The starting design is a 120-residue nanobody modelled against an N-acetylmuramidase family protein from Spirosoma, sitting across a set of helices and the loops beside them.

Target sequence: MKPVLQPADFGRAAQSLGCSIAAIRAVAEVESDGGGFLKGKILVTRFEGHIFRQKTDGRFDKSHPTLSHRYMEDCPYNKGTLSDLRRLELARQLAGDVAFECASYGMFQIMGFHYALLGYKSAYEMVQAFNQSESVQLDAFVLFIRGQGLADELQDLRFADFAYRYNGANYRANRYDIKMLNAYGYYLPNPLTPNRYKLI

Starting nanobody: QVQLQESGGGLVQAGGSLRLSCAASGSIISDLTIDWDRQAPGKQRELVATINLLDFIFYADSVKGRFTISRDNAKNTVYLQMNSLKPEDTAVYYCNAVDDFSDEDDPDYWGQGTQVTVSS

The predicted pose of the binder on its target:
Amino acid sequence: MKPVLQPADFGRAAQSLGCSIAAIRAVAEVESDGGGFLKGKILVTRFEGHIFRQKTDGRFDKSHPTLSHRYMEDCPYNKGTLSDLRRLELARQLAGDVAFECASYGMFQIMGFHYALLGYKSAYEMVQAFNQSESVQLDAFVLFIRGQGLADELQDLRFADFAYRYNGANYRANRYDIKMLNAYGYYLPNPLTPNRYKLI
Amino acid sequence: QVQLQESGGGLVQAGGSLRLSCAASGSIISDLTIDWDRQAPGKQRELVATINLLDFIFYADSVKGRFTISRDNAKNTVYLQMNSLKPEDTAVYYCNAVDDFSDEDDPDYWGQGTQVTVSS
Repeated sequence: MKPVLQPADFGRAAQSLGCSIAAIRAVAEVESDGGGFLKGKILVTRFEGHIFRQKTDGRFDKSHPTLSHRYMEDCPYNKGTLSDLRRLELARQLAGDVAFECASYGMFQIMGFHYALLGYKSAYEMVQAFNQSESVQLDAFVLFIRGQGLADELQDLRFADFAYRYNGANYRANRYDIKMLNAYGYYLPNPLTPNRYKLI
Repeated sequence: QVQLQESGGGLVQAGGSLRLSCAASGSIISDLTIDWDRQAPGKQRELVATINLLDFIFYADSVKGRFTISRDNAKNTVYLQMNSLKPEDTAVYYCNAVDDFSDEDDPDYWGQGTQVTVSS
């Protein structure tokens, strides 16, 4: 297996954000979509055909409707990492390295077009880094939180405000704020408690 | 069905080099995620290196800078060039494939393994 996230990895994350370990662990648990690697080795990837369309001005709508479509809901495929890696490779052949900007990657599903915010020189460099370990993916998530101006919410334990800004105005319909508060209480007594989203 | 055939193992002195080959049949090598795993006696199997259709490459920390994974599409083969070998590299080396066109729940394909022995 590629290196997976350990409870101790959150110490660096908390220090970078100026928040408690329990706060960043709560957000990471709720915002995580599971592990960062399919079968412990394949970087979890979601290709976004509507982003590919936007970045290519619709050039491929007619020739490649499975890669280039106006709405996210227009994807005609079973969604999964293997399928979306194939879509990404075909998009790269058609449009070059801009294709890497058009997918999200890893535990936290960060879009490749955020590469500069995360300190990378390109989306390709970002993906190569995410491919190495889940701790790199967490470090990127921390930089994403800081770059979005959300560190204050974690420092102040304002999970409803965090969920509103991170997940959007409908965050209560998905219970993100309640989930974060509950996860915070779970990790608060022992910040090295094992990740419950991977142990069950 | 994908079939994998490893070759290139053997006995080598510490500091020496070997090149392992994983020849694929039943699929095009560029449609596969290929990895090299190894298992020493009494130890668990560990991931050594991976390469996928996008040429995303990973190395275990224990082999970084000494091992190189590569793909030759014309020969339908993945290689592991192992340099600066140490006695700790002694293991059976397995080639493994995930078919990028399969269901994510489908099992991996494994070769039979090739023995690498590094003497002091």

Numbering is sequential along each chain, not an antibody scheme. In the binder's CDR2, Leu53, Leu54 and Phe56 rest on a helical surface that includes target Leu85, Leu88, Phe100 and Val127. CDR3 runs past target Leu82 and Arg86, while binder Asp35 and Asp108 meet the target loop carrying Lys39 and Lys41. Every structure and outcome here is computed, not measured in an experiment.

Each candidate is compared with its parent, the best design so far. The first, p.Ile57Pro + p.Val98Pro + p.Phe101Ile, is worth a look because it sharply impairs predicted binding. No reliable pose emerges. In the parent, binder Ile57 makes backbone hydrogen bonds to target Asn131 and Gln132, and binder Val98 touches target Ile42 and Leu82. Proline restricts the backbone and lacks an amide hydrogen, so it could disturb either site.

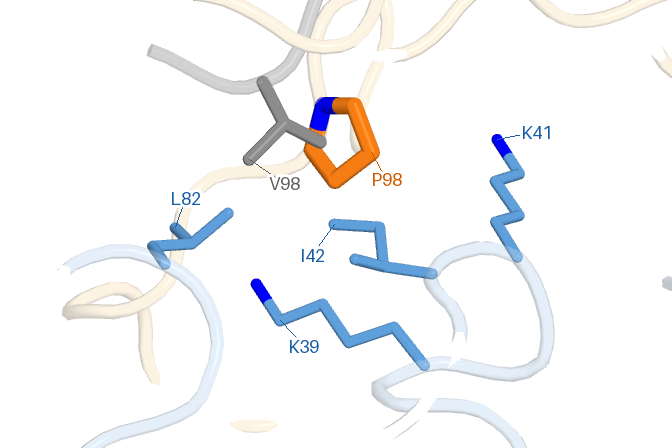
Binder p.Val98Pro beside target Lys39, Lys41, Ile42 and Leu82, with the old side chain gray, the new one orange and the target blue. The close-ups each come from a single predicted structure, whose polar contacts are dashed; the discussion ignores those that don't recur across predictions.

In the model, p.Phe58Tyr + p.Glu104Leu + p.Asp106Gly renders the binder less sticky toward the target. Binder positions 58 and 106 keep their contacts. Binder Glu104, however, had hydrogen-bonded to the backbone of target Thr81 and Leu82, which a leucine side chain cannot do. Its replacement finds no lasting partner, making this the likeliest source of the loss.

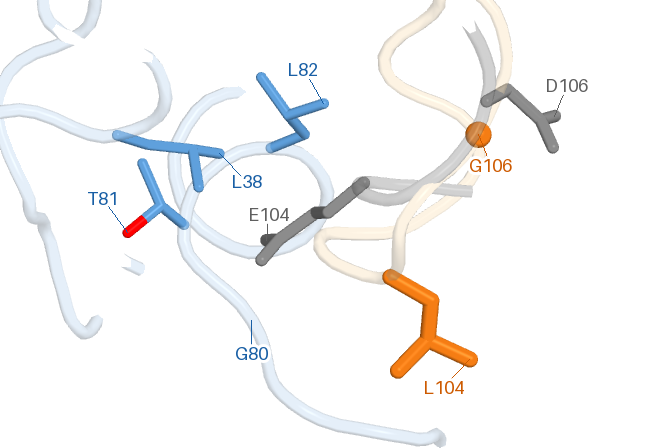
Binder p.Glu104Leu + p.Asp106Gly with target Leu38, Gly80, Thr81 and Leu82.

With p.Asp35Glu + p.Leu53Lys + p.Phe101Tyr on the binder, predicted binding is about flat against the parent. The longer acid keeps the salt bridge to target Lys41, and the tyrosine stays on target Arg86. Binder Lys53 retains target Glu89 but leaves Leu85 and Arg86, a loss perhaps offset by new CDR2 backbone hydrogen bonds to target Tyr124. The edits are not kept.

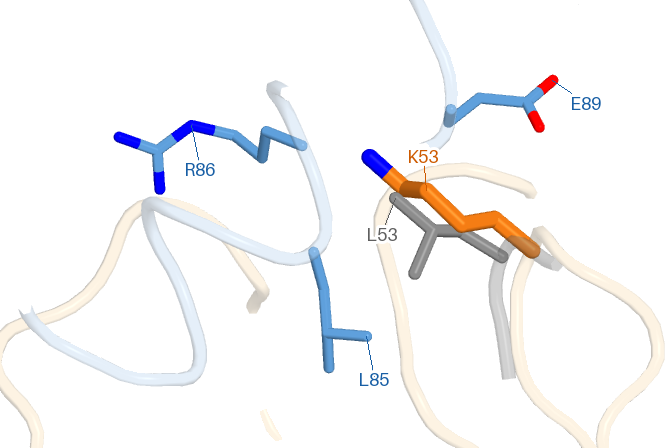
Binder p.Leu53Lys with target Leu85, Arg86 and Glu89.

The candidate p.Thr33Gly + p.Glu104Leu + p.Asp108Gln is instructive because it is predicted to impair binding. Neutral glutamine gives up the salt bridges to target Lys39 and Lys41, and leucine again loses the hold on target Thr81 and Leu82. Binder Leu104 gains a backbone hydrogen bond to target Lys39, and binder Asp37 pairs with target Lys41, but this is apparently too little compensation.

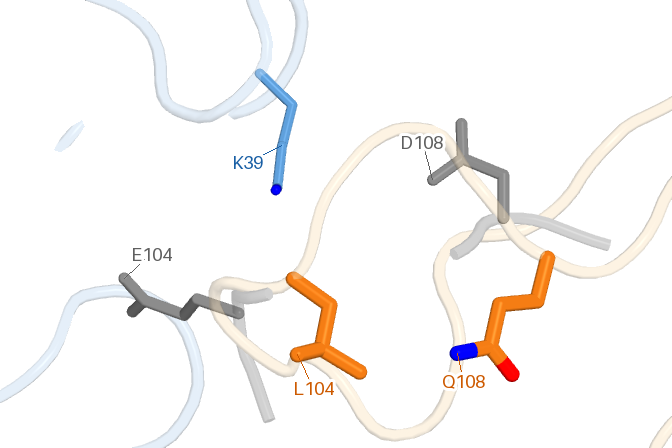
Binder p.Glu104Leu + p.Asp108Gln near target Lys39, with the old binder laid onto the new pose.

As modelled, p.Leu53Ile + p.Phe58Tyr + p.Asp105Glu makes the binder stickier. Binder Ile53 stays on target Leu85 and Arg86 but leaves Glu89. Binder Tyr58 lies against target Lys2, Pro3 and Gln132 as before, and binder position 105 still has no stable contact. The gain may be indirect, since unedited binder Phe56 now reaches target Tyr124 and Gln128. No single edit can take the credit, and all three pass into the new parent.

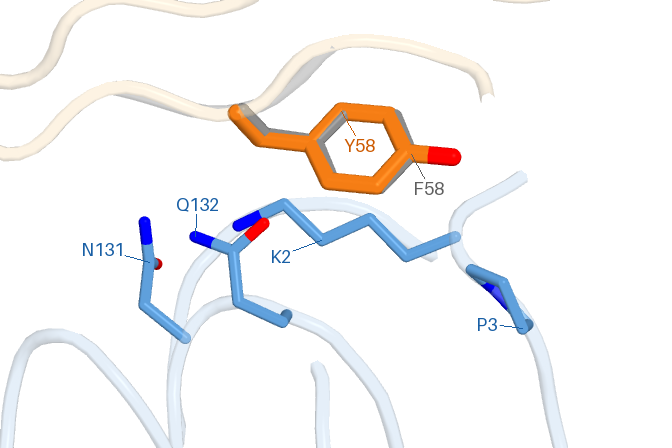
Binder p.Phe58Tyr with target Lys2, Pro3, Asn131 and Gln132.

Put p.Asp100Ile + p.Glu104Leu + p.Asp106Ser on the binder, and predicted binding falls far below the parent's. Binder Ile100 still touches target Arg86 but loses its backbone hydrogen bond there. Binder Leu104 keeps only target Leu38, while binder Ser106 preserves the backbone bond to target Lys39. Lost hydrogen bonds are a plausible cause, as is stripping three acids from a loop that faces lysine and arginine.

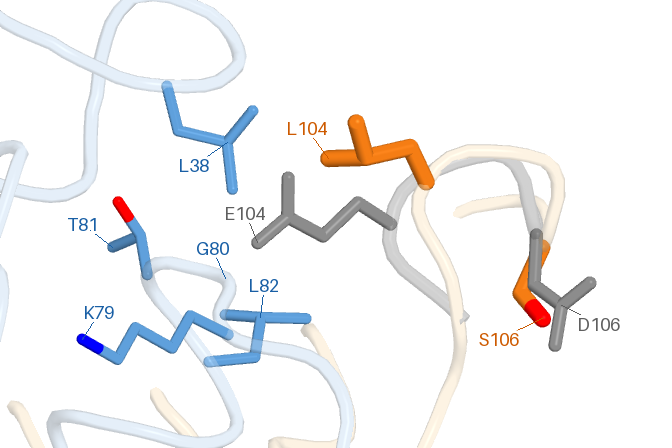
Binder p.Glu104Leu + p.Asp106Ser with target Leu38, Lys79, Gly80, Thr81 and Leu82.

The combination p.Leu54Ile + p.Tyr58His + p.Pro107Ile deserves a look because it severely weakens predicted binding. In the parent, binder Leu54 sits against target Leu88, Glu89 and Phe100, binder Tyr58 covers target Lys2 and Pro3, and binder Pro107 only grazes target Lys39. Altered packing or a looser CDR3 might matter, but the candidate cannot be placed with confidence, so its contacts offer no explanation.

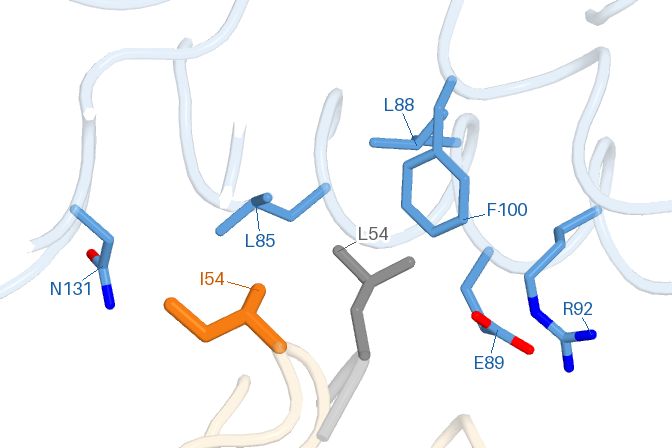
Binder p.Leu54Ile with target Leu85, Leu88, Glu89 and Phe100.

In the prediction, p.Ile57Gln + p.Val98Trp + p.Asp99Leu leaves the binder far less sticky. Binder Gln57 keeps the backbone bond to target Gln132. Where valine fitted against target Ile42 and Leu82, tryptophan spreads over target Lys39, Lys41 and Ile42. Binder Glu104 lets go of target Leu82, and binder Asp100 loses its hydrogen bond to target Arg86. The large ring may be displacing CDR3, at a cost that new salt bridges elsewhere do not repay.

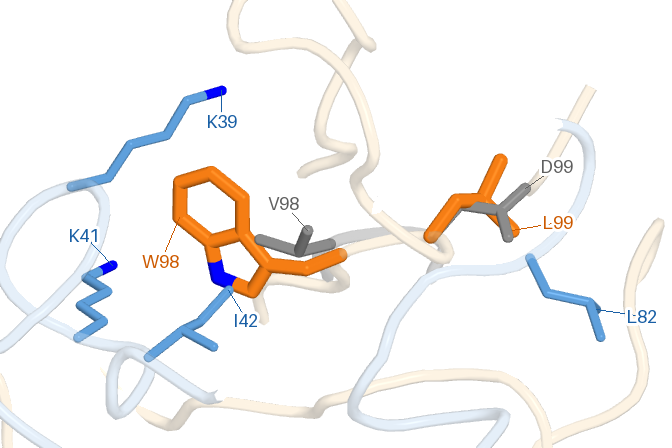
Binder p.Val98Trp + p.Asp99Leu with target Lys39, Lys41, Ile42 and Leu82.

With p.Leu54Phe + p.Phe56Ile + p.Asp100Val on the binder, predicted binding is up against the parent. Binder Phe54 keeps leucine's partners, adding target Leu85 and a backbone hydrogen bond to target Tyr124. Binder Ile56 leaves target Phe100 and lies along Tyr124, Val127, Gln128 and Asn131. Binder Val100 keeps the backbone bond to target Arg86 and also reaches Leu85.

Elsewhere, binder Asp37 and Asp103 form salt bridges with target Lys41 and Arg86 respectively, while binder Ile53 leaves target Leu85 and Arg86. Together the edits may fit the hydrophobic helical surface better, and this candidate becomes the parent.

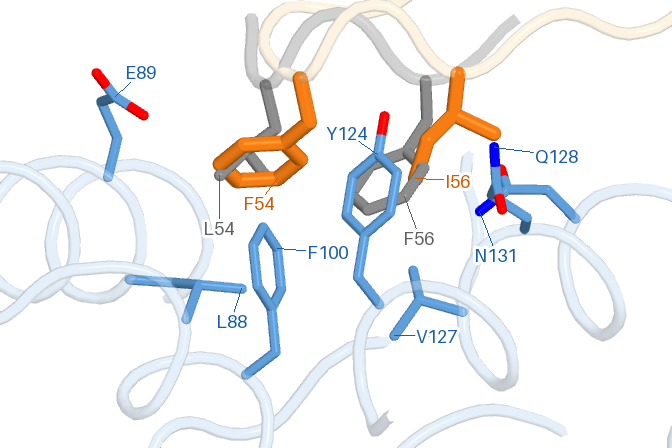
Binder p.Leu54Phe + p.Phe56Ile with target Leu88, Glu89, Phe100, Tyr124, Val127, Gln128 and Asn131.

The candidate p.Asn52Asp + p.Asp103Glu + p.Asp108Glu is worth noting because it hardly moves predicted binding. Binder position 52 only brushes target Asn131 either way. Binder Glu103 loses the salt bridge to target Arg86, while binder Glu108 reaches target Lys41 as well as Lys39. Loss and gain may cancel, and the parent stays.

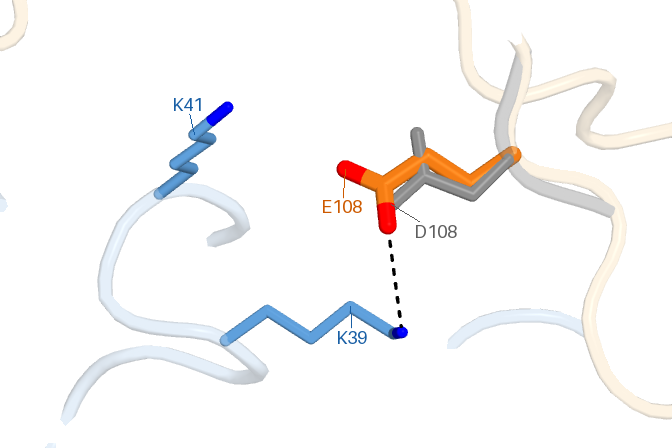
Binder p.Asp108Glu with target Lys39 and Lys41.

In the model, p.Ile53Thr + p.Val100Phe + p.Asp108Ala renders the binder much less sticky. Threonine scarcely reaches target Glu89, and alanine cannot pair with target Lys39. The binder's new Phe100 leans on target Leu82 and Leu85, while binder Phe54 loses Leu85 and picks up target Arg92. Crowding and the missing salt bridge could both contribute.

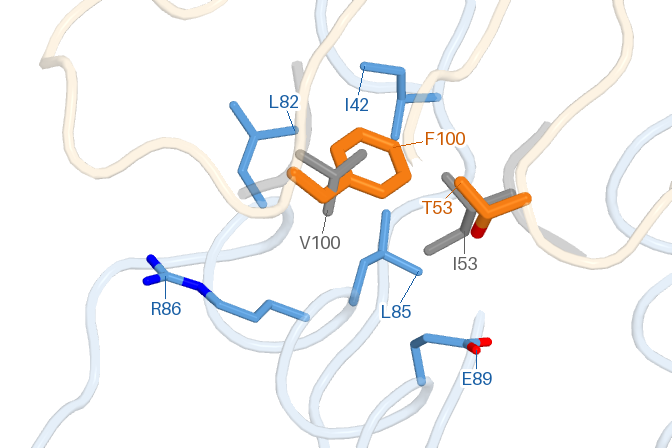
Binder p.Ile53Thr + p.Val100Phe with target Ile42, Leu82, Leu85, Arg86 and Glu89.

Add p.Asp35Gly + p.Phe54Tyr + p.Phe101Tyr to the binder, and predicted binding is down against the parent. Binder Tyr54 keeps the ring's packing and adds hydrogen bonds to the backbone of target Leu85 and Glu89. Glycine, though, removes both packing and charge pairing with target Lys41, a plausible cost. Binder Tyr101 also loses target Glu89, and binder Asp103 no longer bridges to target Arg86.

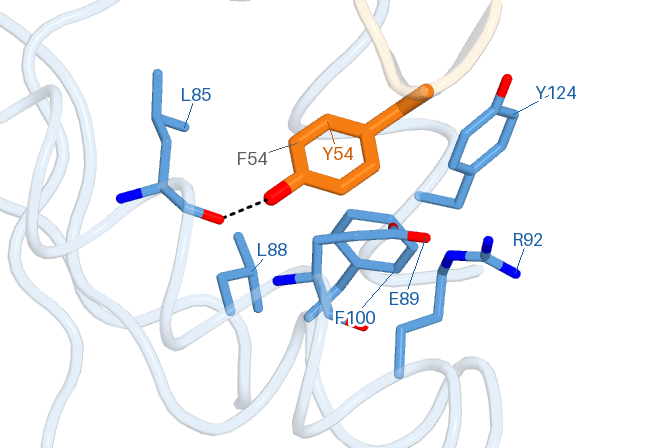
Binder p.Phe54Tyr with target Leu85, Leu88, Glu89, Arg92, Phe100 and Tyr124.

The set p.Phe54Tyr + p.Asp103Tyr + p.Asp108Glu merits attention because it greatly impairs predicted binding. Binder Tyr54 again bonds to the target backbone, now packing against target Arg92 in place of Leu85. Binder Tyr103 loses target Arg86, and binder Glu108 pairs with target Lys39 and Lys41. That same trade of salt bridges was tolerated earlier, so suspicion falls on the tyrosines, though the contacts do not explain so large a drop.

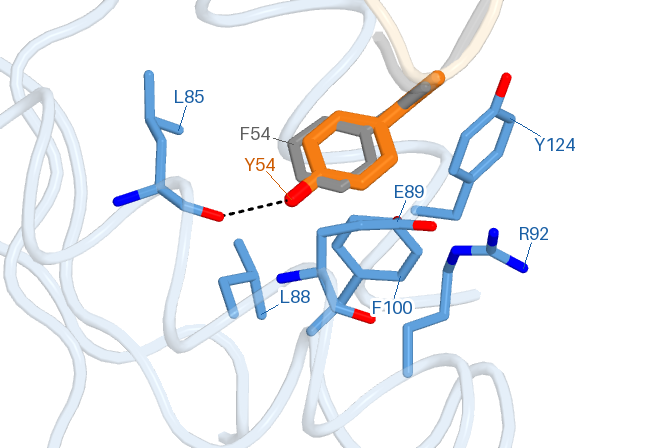
Binder p.Phe54Tyr among target Leu85, Leu88, Glu89, Arg92, Phe100 and Tyr124.

As modelled, p.Tyr58Phe + p.Phe101Tyr + p.Asp103Gly leaves the binder about as sticky as before. Binder position 58 keeps its partners without the hydroxyl, and binder Tyr101 holds target Arg86 but not Glu89. Glycine gives up the salt bridge to target Arg86, again suggesting that this pairing is dispensable. The parent is unchanged.

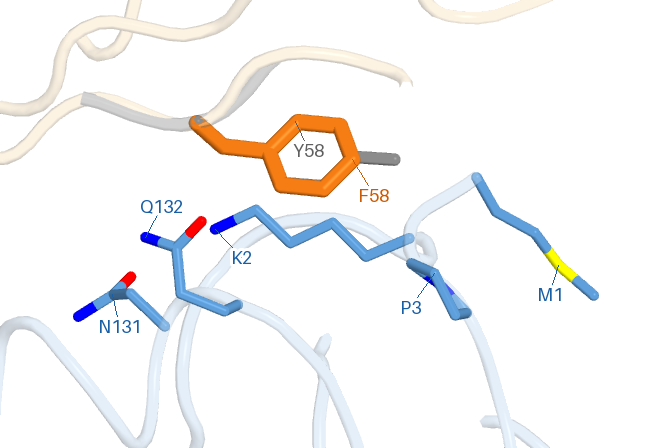
Binder p.Tyr58Phe with target Met1, Lys2, Pro3, Asn131 and Gln132.

With p.Asp55Glu + p.Asn96Ser + p.Asp108Phe on the binder, predicted binding is roughly level with the parent's. Binder position 55 still just skims target Tyr124, and serine loses asparagine's hydrogen bond to target Lys41. Binder Phe108 exchanges a salt bridge for packing against target Lys39, Ile42 and Leu82, so nonpolar contact may stand in for charge pairing here. These edits are not carried forward.

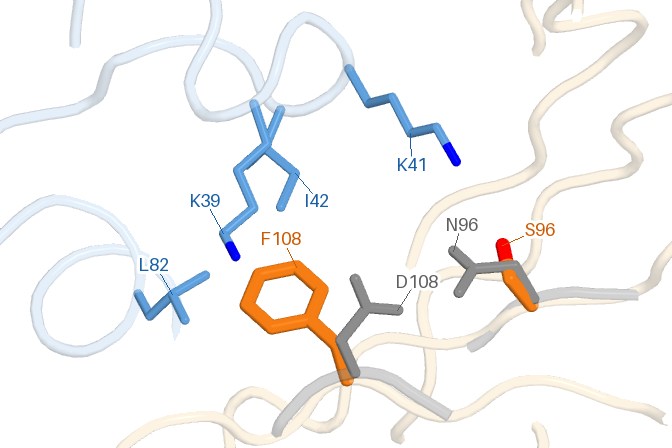
Binder p.Asn96Ser + p.Asp108Phe with target Lys39, Lys41, Ile42 and Leu82.

The candidate p.Asn52Asp + p.Val98Ile + p.Phe101Trp is worth a look because it leaves predicted binding essentially unmoved. Binder Asp52 remains marginal, and binder Ile98 fits against target Ile42 and Leu82 as valine does. Tryptophan extends from target Arg86 and Glu89 to Leu90 with no evident benefit, and the parent stands.

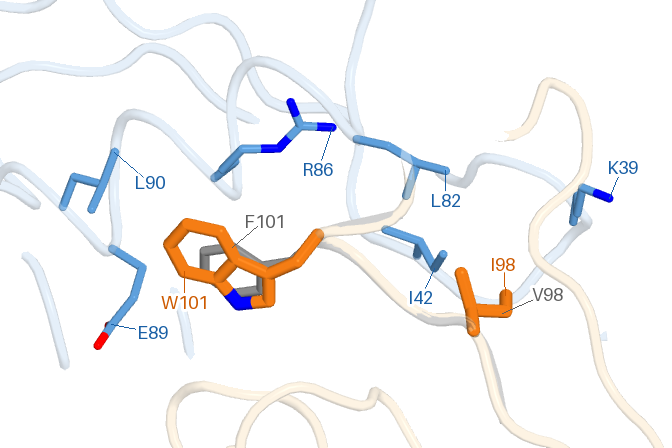
Binder p.Val98Ile + p.Phe101Trp with target Ile42, Leu82, Arg86, Glu89 and Leu90.

In the prediction, p.Asp35Ser + p.Ile56Pro + p.Tyr58Arg makes the binder far less sticky. There is no trustworthy pose, so the reasons are conjecture. Serine removes the charge facing target Lys41, proline may distort the stretch lying along target Tyr124 and Val127, and arginine replaces an aromatic ring with a positive charge near target Lys2.

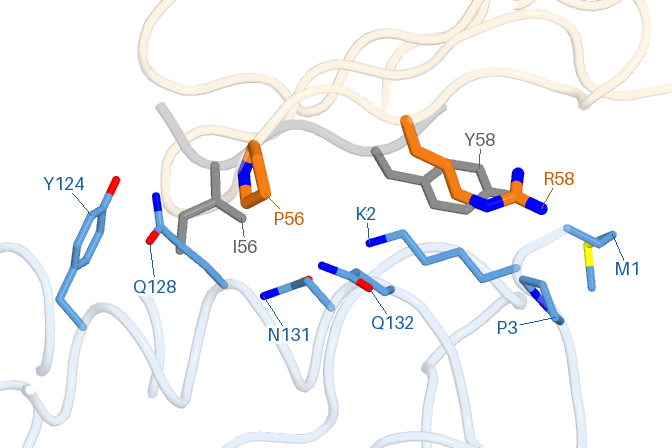
Binder p.Ile56Pro + p.Tyr58Arg with target Lys2, Pro3, Tyr124, Gln128, Asn131 and Gln132.

The best design overall combines p.Leu53Ile + p.Phe58Tyr + p.Asp105Glu with p.Leu54Phe + p.Phe56Ile + p.Asp100Val. It is predicted to bind better than the start, and its interface is modelled with confidence.

Final nanobody: QVQLQESGGGLVQAGGSLRLSCAASGSIISDLTIDWDRQAPGKQRELVATINIFDIIYYADSVKGRFTISRDNAKNTVYLQMNSLKPEDTAVYYCNAVDVFSDEEDPDYWGQGTQVTVSS

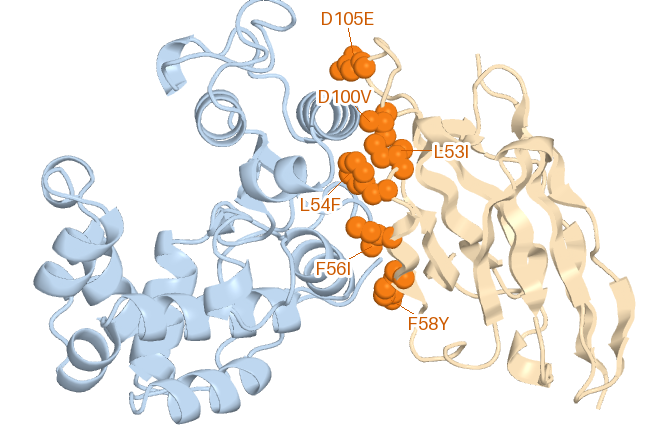
The whole final complex, with the target pale blue, the binder pale orange and the side chains that differ from the start as orange spheres.

On this target's helices, the predictions favor well-fitted hydrophobic side chains. Binder Phe54 covers target Leu85, Leu88 and Phe100, binder Ile56 lies along target Tyr124 and Val127, and binder Val100 meets target Leu85 and Arg86, although these three are supported only as a set. Valine or isoleucine suits binder position 98, phenylalanine or tyrosine suits 58, and 101 accepts several aromatic rings against target Arg86.

At the target's loops, the predictions favor acids: aspartate or glutamate at binder position 35 for target Lys41, and glutamate at binder 104, where every candidate with leucine fares worse. Binder position 108 seems to need some grip on target Lys39, through either an acid or an aromatic ring, whereas the salt bridge from binder 103 looks optional.

The predictions argue against proline at binder positions 56, 57 and 98, bulky rings at 98 and 100, tyrosine at 54, and small neutral residues at 35 and 108. Each of these appears only alongside other edits, so they are cautions rather than isolated effects.